# Fitting a minibinder to a STAS/SEC14 domain protein

The surface this binder covers is mostly helical, with some loop and strand, and it mixes hydrophobic side chains with a few polar and charged ones. It belongs to a STAS/SEC14 domain-containing protein from Bacillaceae.

Target sequence: MLTFIPSRDERTIAVEFSGAATREDAVRLEQYVRSTFGEEREFNIFARMHEVDGTTLMGLAYGMKFDAQRWSQFRKFAVVTDLKWLEAVTDLGKFLPGLEARHFSSEEEAAAWAWIKE

Starting binder, 63 residues: GDIMTKKEALRFLIKVGEMIKNGEDVDDVVADEEPVTEEELKVFIKDFPLMHYKLFIRRGLNN

Predicted complex (target, then binder):
């Protein structure tokens, strides 16, 4: 489940995630982006990820829809996690055009916010 | 138990990707059981570059 948390940067959506990603999570994120950034303003995502049990198939489908619709606006993805498999997946982000993805440990949140504001 | 395998999930997402490209409503998705080919996967990842990232994240769905 995705929860919105206070952001330290006006262009960054801050979320906390645990458990499974669902359709409702993706819908809430899309609504937030639409209301805050519209169709053209760029944004970043700061995501604190605790226990990740994966995602539902409709959650993945709606995540794909969100990514396709918002790719041109999405710039930086800070993934705060101690899960080694999430660190490895985040490192694959260097091959994504137009998006910078970077991981930080749970002890490095200040560094994550410093990086996202650069 | 009997949960969605990686192959079944990938076929579902290939179908969803086709629907998104065609402007169709993803709520209407009907997945078939055909295995995904390597060529289909390459095209899919090219069209949806975050999917290889998201596929690794879903590892908890079925073990």
């Amino acid at each position: 489940m995705l929860t919105f948390i206070p952001s330290r940067d006006e262009r960054t959506i801050a979320v906390e995630f645990s458990g499974a990603a669902t359709r409702e999570d993706a819908v809430r994120l899309e609504q937030y982006v639409r209301s805050t950034f519209g169709e053209e303003r760029e944004f970043n995502i700061f995501a604190r990820m605790h226990e990740v049990d994966g995602t539902t198939l409709m959650g993945l489908a709606y995540g794909m829809k969100f990514d396709a619709q918002r790719w041109s606006q999405f710039r930086k993805f800070a993934v705060v996690t101690d899960l080694k498999w999430l660190e490895a997946v985040t490192d694959l982000g260097k091959f994504l055009p137009g998006l910078e993805a970077r991981h930080f440990s749970s002890e490095e949140e200040a560094a994550a916010w410093a990086w996202i504001k650069e | 138990g009997d949960i969605m395998t990686k192959k079944e999930a990938l076929r579902f997402l290939i179908k969803v990707g086709e629907m998104i490209k065609n402007g169709e409503d993803v709520d209407d998705v009907v997945a078939d059981e055909e295995p995904v080919t390597e060529e289909e996967l390459k095209v899919f990842i090219k069209d949806f570059p975050l999917m290889h990232y998201k596929l690794f994240i879903r590892r908890g769905l079925n073990n």

Every structure and binding verdict here comes from computation, and none from experiment. Each design is made from the current lead, the best binder so far, and compared with it. The first lead is the starting binder, whose position on the target cannot be modelled reliably. Target residues are always marked as such, and all others are the binder's.

## 1. R58K+R59E

These arginines sit where helix 3 meets the tail, with no established contacts. Is binding preserved, improved, or reduced following R58K+R59E?

Prediction: Roughly preserved, and the lead stands. The binder's placement remains uncertain, so contacts offer no explanation.

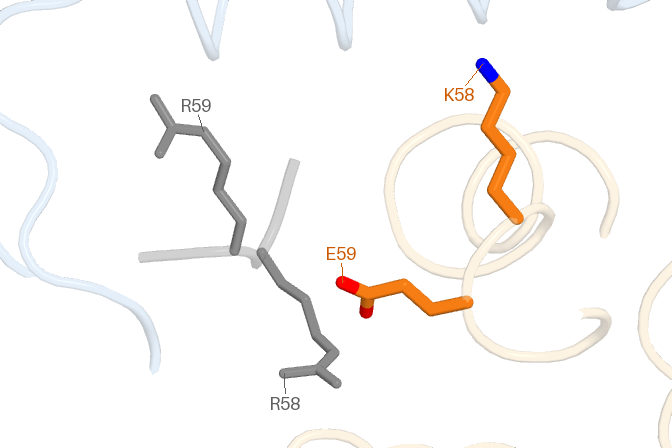
R58K+R59E, with the old binder laid onto the new pose, old side chains gray and new ones orange; target residues, blue in other close-ups, are too distant to draw. Only one of the repeated predictions is pictured each time, with dashes for its possible hydrogen bonds; the text counts only contacts that most of the models share.

## 2. V16M+L50F

V16 in helix 1 and L50 in helix 3, whose partners are unknown, both grow larger. Is V16M+L50F enhancing, neutral, or detrimental for affinity?

Prediction: Detrimental, so the pair is dropped. No dependable structure shows which mutation is responsible.

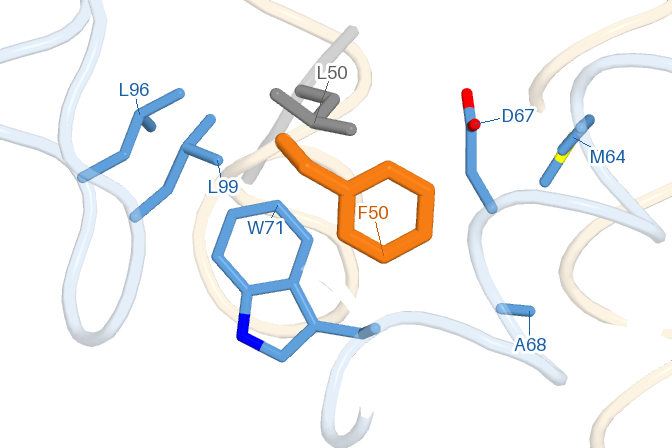
L50F with target residues including M64, D67, W71 and L96.

## 3. F48N+F56K

Polar side chains replace F48 in a loop and F56 in helix 3, neither with known contacts. Would the F48N+F56K design lose grip on the target?

Prediction: Yes, its grip would loosen, and it is set aside. Lost hydrophobic packing could be the cause, but the model is too uncertain to say.

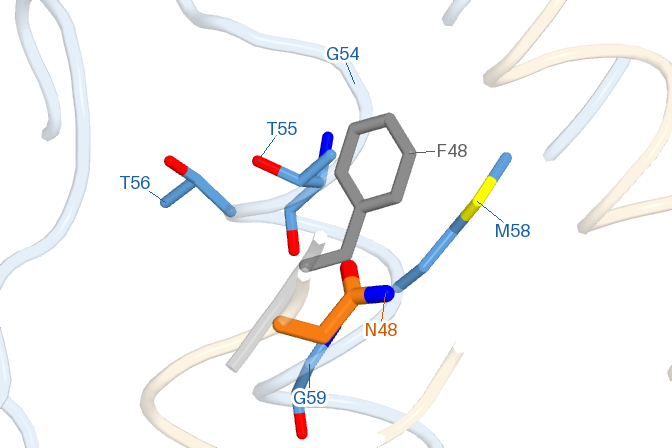
F48N, old binder overlaid on the new pose, with target G54, T55, T56, M58 and G59.

## 4. L13V

L13 in helix 1, its contacts undetermined, becomes a shorter, beta-branched valine. What is the effect of L13V on binding?

Prediction: Neutral. The binder still finds no clear seat, and the lead is unchanged.

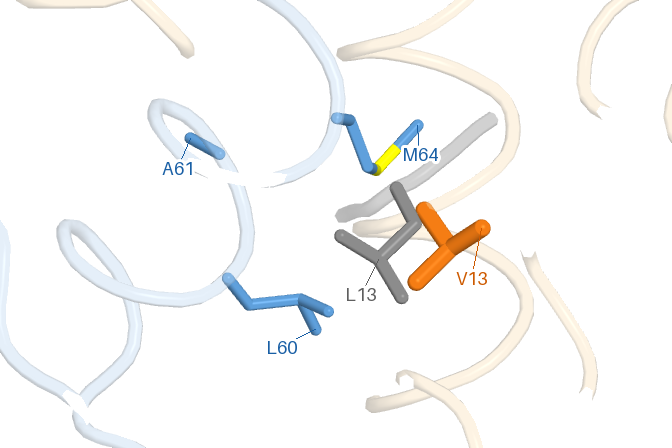
L13V with target L60, A61 and M64.

## 5. P49E+L61F

P49 begins helix 3 and L61 lies in the tail, both without assigned partners. Should you expect P49E+L61F to leave binding intact, or change it?

Prediction: Change it, for the worse. Neither mutation is kept, and the unsettled complex suggests no cause.

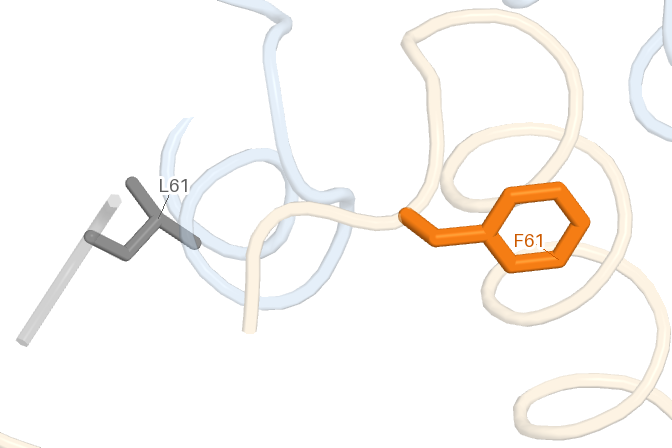
L61F, old binder overlaid on the new pose, with no target residue near enough to draw.

## 6. F12L+Y53S+R59P

F12 in helix 1 and Y53 in helix 3 lose their rings, while the tail gains a proline. Their original contacts are unknown. Does F12L+Y53S+R59P preserve, improve, or reduce binding?

Prediction: Binding is reduced, and the lead stays. The effects cannot be separated or traced to contacts.

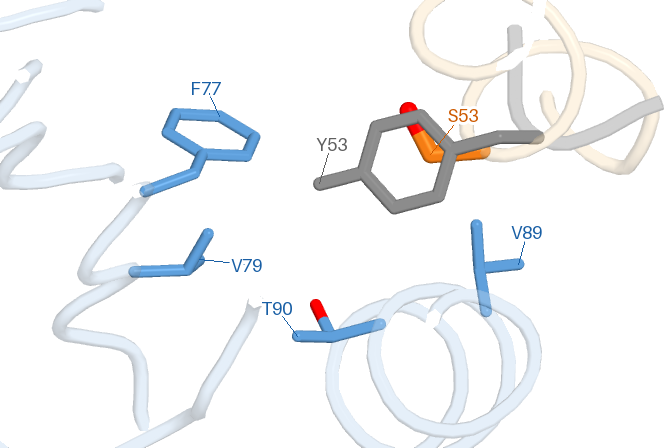
Y53S with target F77, V79, V89 and T90.

## 7. L50Y

L50 in helix 3, still without known partners, becomes an aromatic bearing a hydroxyl. How would you classify L50Y: enhancing, neutral, or detrimental?

Prediction: Neutral, so leucine stays. With the binder's position unresolved, this says little about what the site prefers.

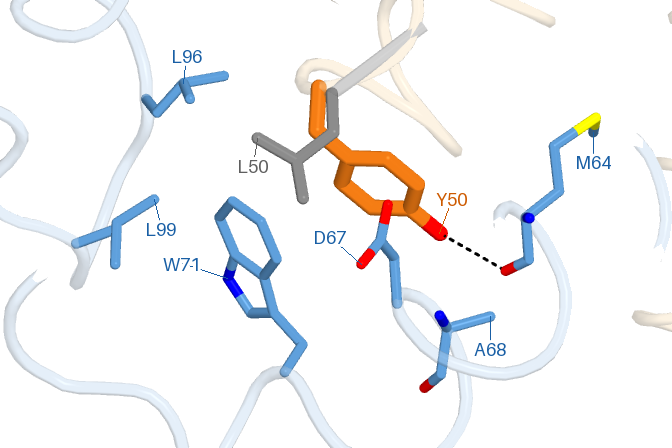
L50Y with target residues including D67, W71, L96 and L99.

## 8. D2K+F56K+R58L

D2 lies in the N-terminal loop, and F56 and R58 in helix 3, none with reliable contacts. Would the D2K+F56K+R58L design lose grip?

Prediction: No, its grip would tighten, and it becomes the current lead. The binder now has a defined position. L58 rests against target T55 and L60, K56 lies against target L92, and K2 has no steady partner. Leucine plausibly suits its uncharged surroundings better than arginine, but no mutation is isolated. F56K also appears in design 3, so it does not guarantee a gain.

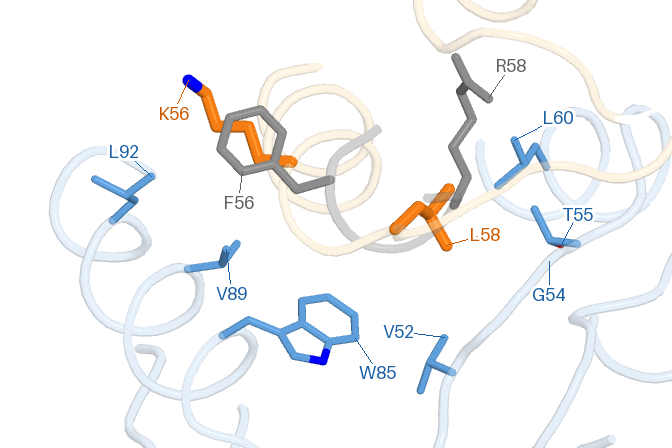
R58L+F56K with target residues including T55, L60, W85 and L92.

## 9. M4L+L13A

M4 in the N-terminal loop touches target L57, while L13 in helix 1 meets target L60 and M64. What does M4L+L13A do for binding?

Prediction: Positive, and strongly so, making this the current lead. L4 contacts target T56 and L57, and its backbone hydrogen-bonds to the backbone of target T55. A13 retains target L60, and I3 gains target A20, D53 and G54. Some contacts go, including the salt bridge from D27 to target R23. The small alanine may let the binder settle so that its N-terminus lies along the target loop, though either mutation could be responsible.

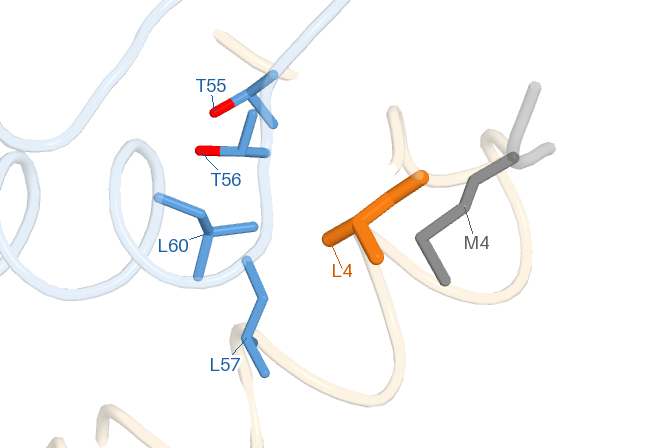
M4L, old binder overlaid on the new pose, with target T55, T56, L57 and L60.

## 10. I3P+L50F+M51F

I3 touches target A20, D53 and G54. In helix 3, L50 meets target D67, W71 and L96, and M51 meets target M64. Should I3P+L50F+M51F leave binding intact, or change it?

Prediction: Change it, much for the worse, so the lead holds. The phenylalanines keep the old partners, and F50 adds target F74. However, P3 only grazes target T55, and A13 and V16 leave target L60. Proline may undo the N-terminal packing, or the rings may prop helix 1 away.

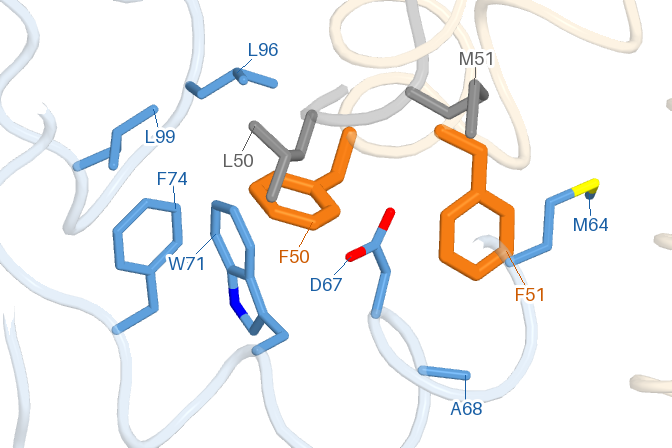
L50F+M51F with target residues including M64, D67, W71, F74 and L96.

## 11. M51D

M51 in helix 3 lies against target M64. Is binding preserved, improved, or reduced following M51D?

Prediction: Greatly reduced, and methionine stays. The binder can no longer be placed reliably. A short, charged aspartate probably pays heavily for shedding water beside a hydrophobic partner.

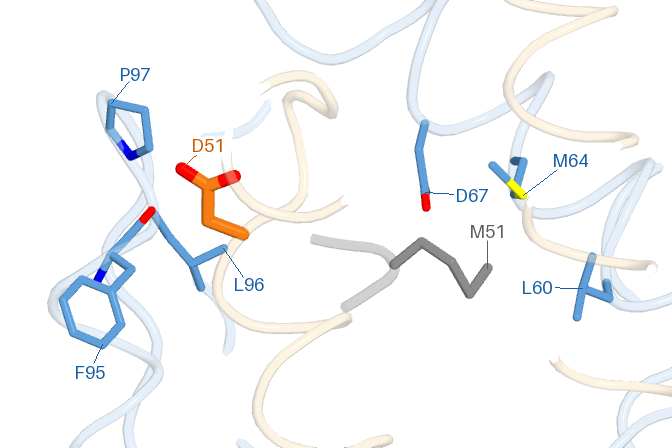
M51D laid onto the earlier pose, with target residues including L60, M64, D67 and L96.

## 12. A13L+P49E

A13 touches target L60, and P49 sits against target W71 and P97. Is A13L+P49E enhancing, neutral, or detrimental?

Prediction: Highly detrimental, and it is discarded. No trustworthy complex emerges. Leucine may crowd helix 1, while glutamate brings charge to a nonpolar patch. Design 8 has a defined position despite L13, which casts some suspicion on the glutamate.

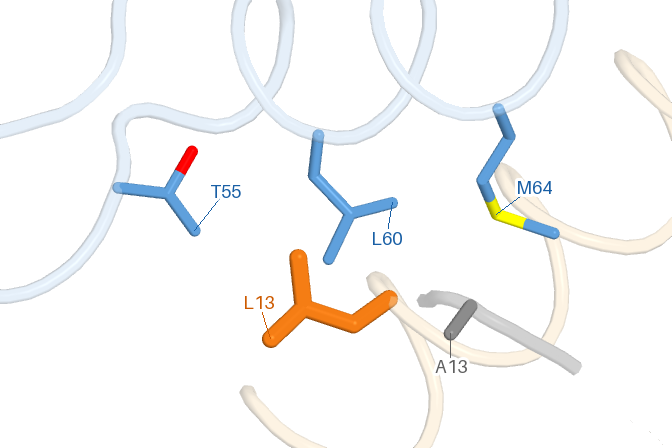
A13L laid onto the earlier pose, with target T55, L60 and M64.

## 13. V26D+L50K+I57Y

Loop residue V26 contacts target A61, Y62 and K65. In helix 3, L50 meets target D67, W71 and L96, while I57 brushes target W85 and V89. Would V26D+L50K+I57Y cost the binder its grip?

Prediction: Yes, its grip would loosen sharply, so the lead remains. The new contacts cannot be resolved. Placing charges at packed hydrophobic positions is a likely cause, though the tyrosine could contribute.

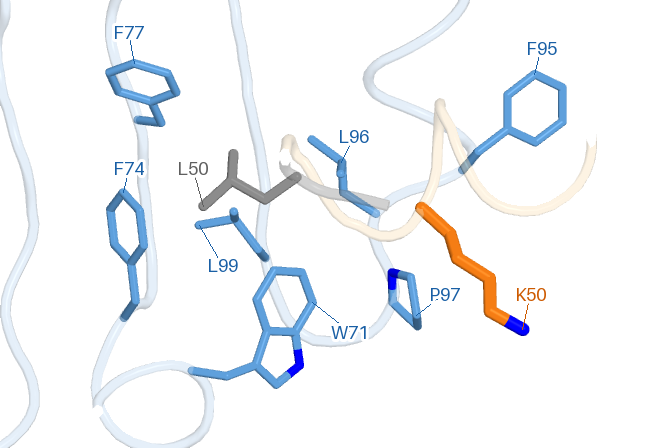
L50K laid onto the earlier pose, with target residues including W71, F74, F77 and L96.

## 14. K2Q+V26F

K2 skims target T55, T56 and L57, and V26 nestles against target A61, Y62 and K65. What is the effect of K2Q+V26F?

Prediction: Negative, by a wide margin, and neither mutation is kept. Both positions retain their partners, yet I3 loses target A20, D53 and G54. The bulkier F26 may tilt the binder, or Q2 may disturb its neighbour.

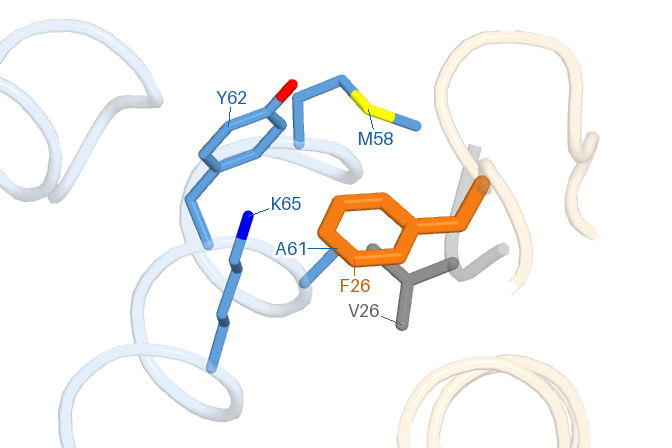
V26F with target M58, A61, Y62 and K65.

## 15. D27G+V29W+N63V

In the loop after helix 1, D27 touches and hydrogen-bonds to target Y62, and V29 contacts target L57. Terminal N63 has no lasting contact. Should you expect D27G+V29W+N63V to leave binding intact, or change it?

Prediction: Change it, greatly for the worse, leaving the lead in place. The hydrogen bond disappears, G27 and W29 only brush target M58 and L57 respectively, and V63 stays free. Flexible glycine and bulky tryptophan probably spoil the loop's fit.

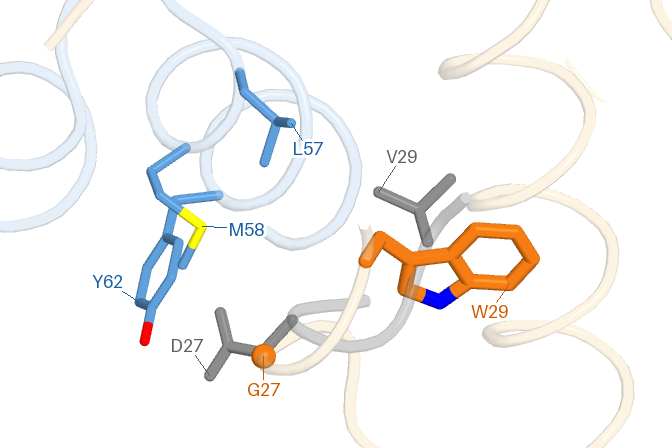
D27G+V29W with target L57, M58 and Y62.

## 16. L61Y

L61 in the tail rests on target V52 and D53. Is binding preserved, improved, or reduced after L61Y?

Prediction: About preserved, and the lead is unchanged. Y61 gives up those partners for a glancing contact with target W85, suggesting that this tail position contributes little.

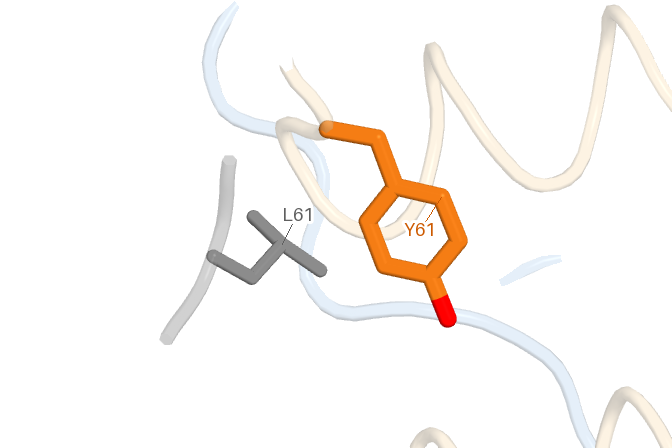
L61Y, old binder overlaid on the new pose, with no target residue within drawing range.

## 17. I20V

I20 in helix 1 presses against target M64 and K65. Would you class I20V as enhancing, neutral, or detrimental?

Prediction: Detrimental, so isoleucine stays. V20 loses target M64 and only skims target K65 and A68. Being one carbon smaller, valine apparently falls short of the target helix.

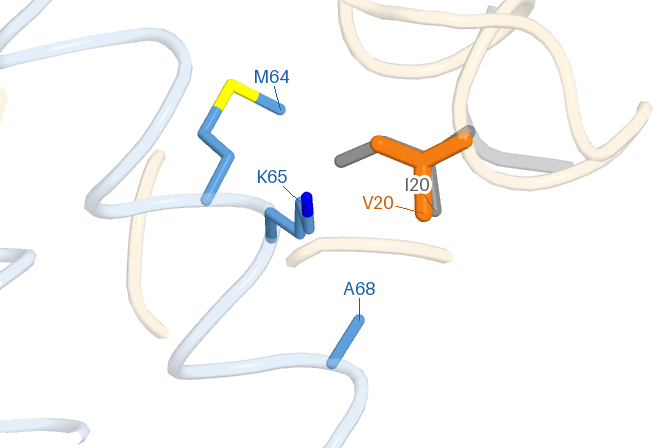
I20V with target M64, K65 and A68.

## 18. F12T

F12 in helix 1 contacts target L57. If the F12T design were made, would it lose grip?

Prediction: No, its grip would tighten, and it becomes the current lead. T12 and L4 now touch target L60, A31 reaches target L57, and F44 reaches target M64. A few contacts lapse, including that of V16 with target L60. Removing the large ring may let the surrounding side chains close around the target helix.

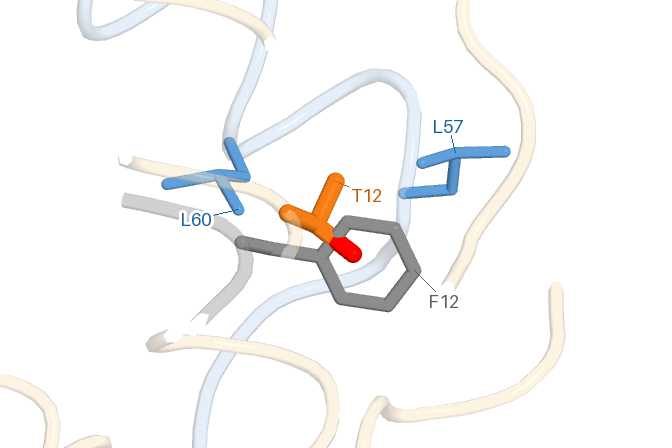
F12T with target L57 and L60.

## 19. P49Y

P49, at the start of helix 3, now rests on target L96. How does P49Y affect binding?

Prediction: Negatively, and severely, so proline stays. Y49 contacts target W71 and L96, but the binder shifts. Although H52 and Y53 gain contacts, L50 loses target D67 and W71, and I3 loses target G54. The larger ring seems to displace better packing nearby.

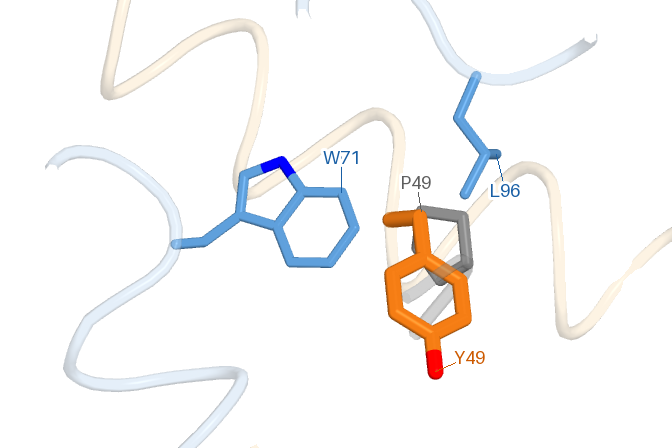
P49Y with target W71 and L96.

## The overall best and what the target wants

Design 18 ranks highest, carrying D2K+M4L+F12T+L13A+F56K+R58L. Its interface is modelled with confidence, and its predicted binding is far better than the starting binder's.

Final sequence: GKILTKKEALRTAIKVGEMIKNGEDVDDVVADEEPVTEEELKVFIKDFPLMHYKLKILRGLNN

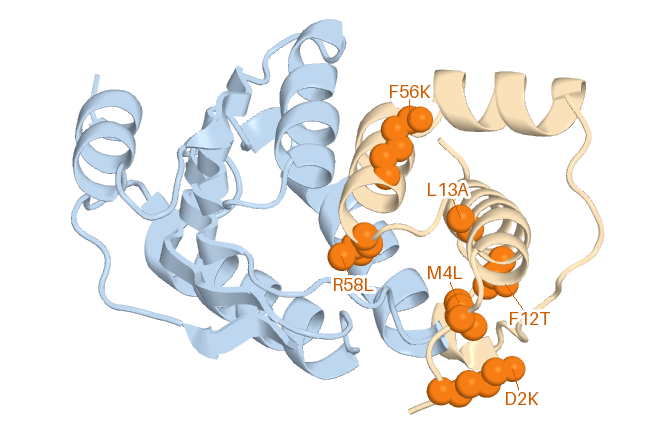
The whole final complex, target pale blue and binder pale orange, with side chains that differ from the start as orange spheres.

The predictions favor a closely fitted, mostly hydrophobic interface. At the N-terminus, they favor aliphatic I3 and L4 along the target loop, with a backbone hydrogen bond to target T55. Around the target helix bearing L57, L60 and M64, size appears to matter: small residues at binder positions 12 and 13, isoleucine's reach at 20, compact valines at 26 and 29, and nonpolar M51. D27 adds a hydrogen bond to target Y62.

Along helix 3, the favored arrangement keeps proline at 49 and puts L50 against target W71 and F74. Y53 lies among target F77, L92, L96 and L99, hydrogen-bonding to the backbone of target T90. K54 forms a salt bridge with target D67, I57 covers target L86 and V89, and L58 now meets target F17 and A21. Many of these roles rest on the model or on combined mutations, and single mutations give the clearest evidence at positions 12, 20, 49 and 51.

The predictions argue against putting charge at the hydrophobic positions, shortening I20, or adding aromatic bulk where a smaller residue already fits, since a new local contact can cost better ones elsewhere.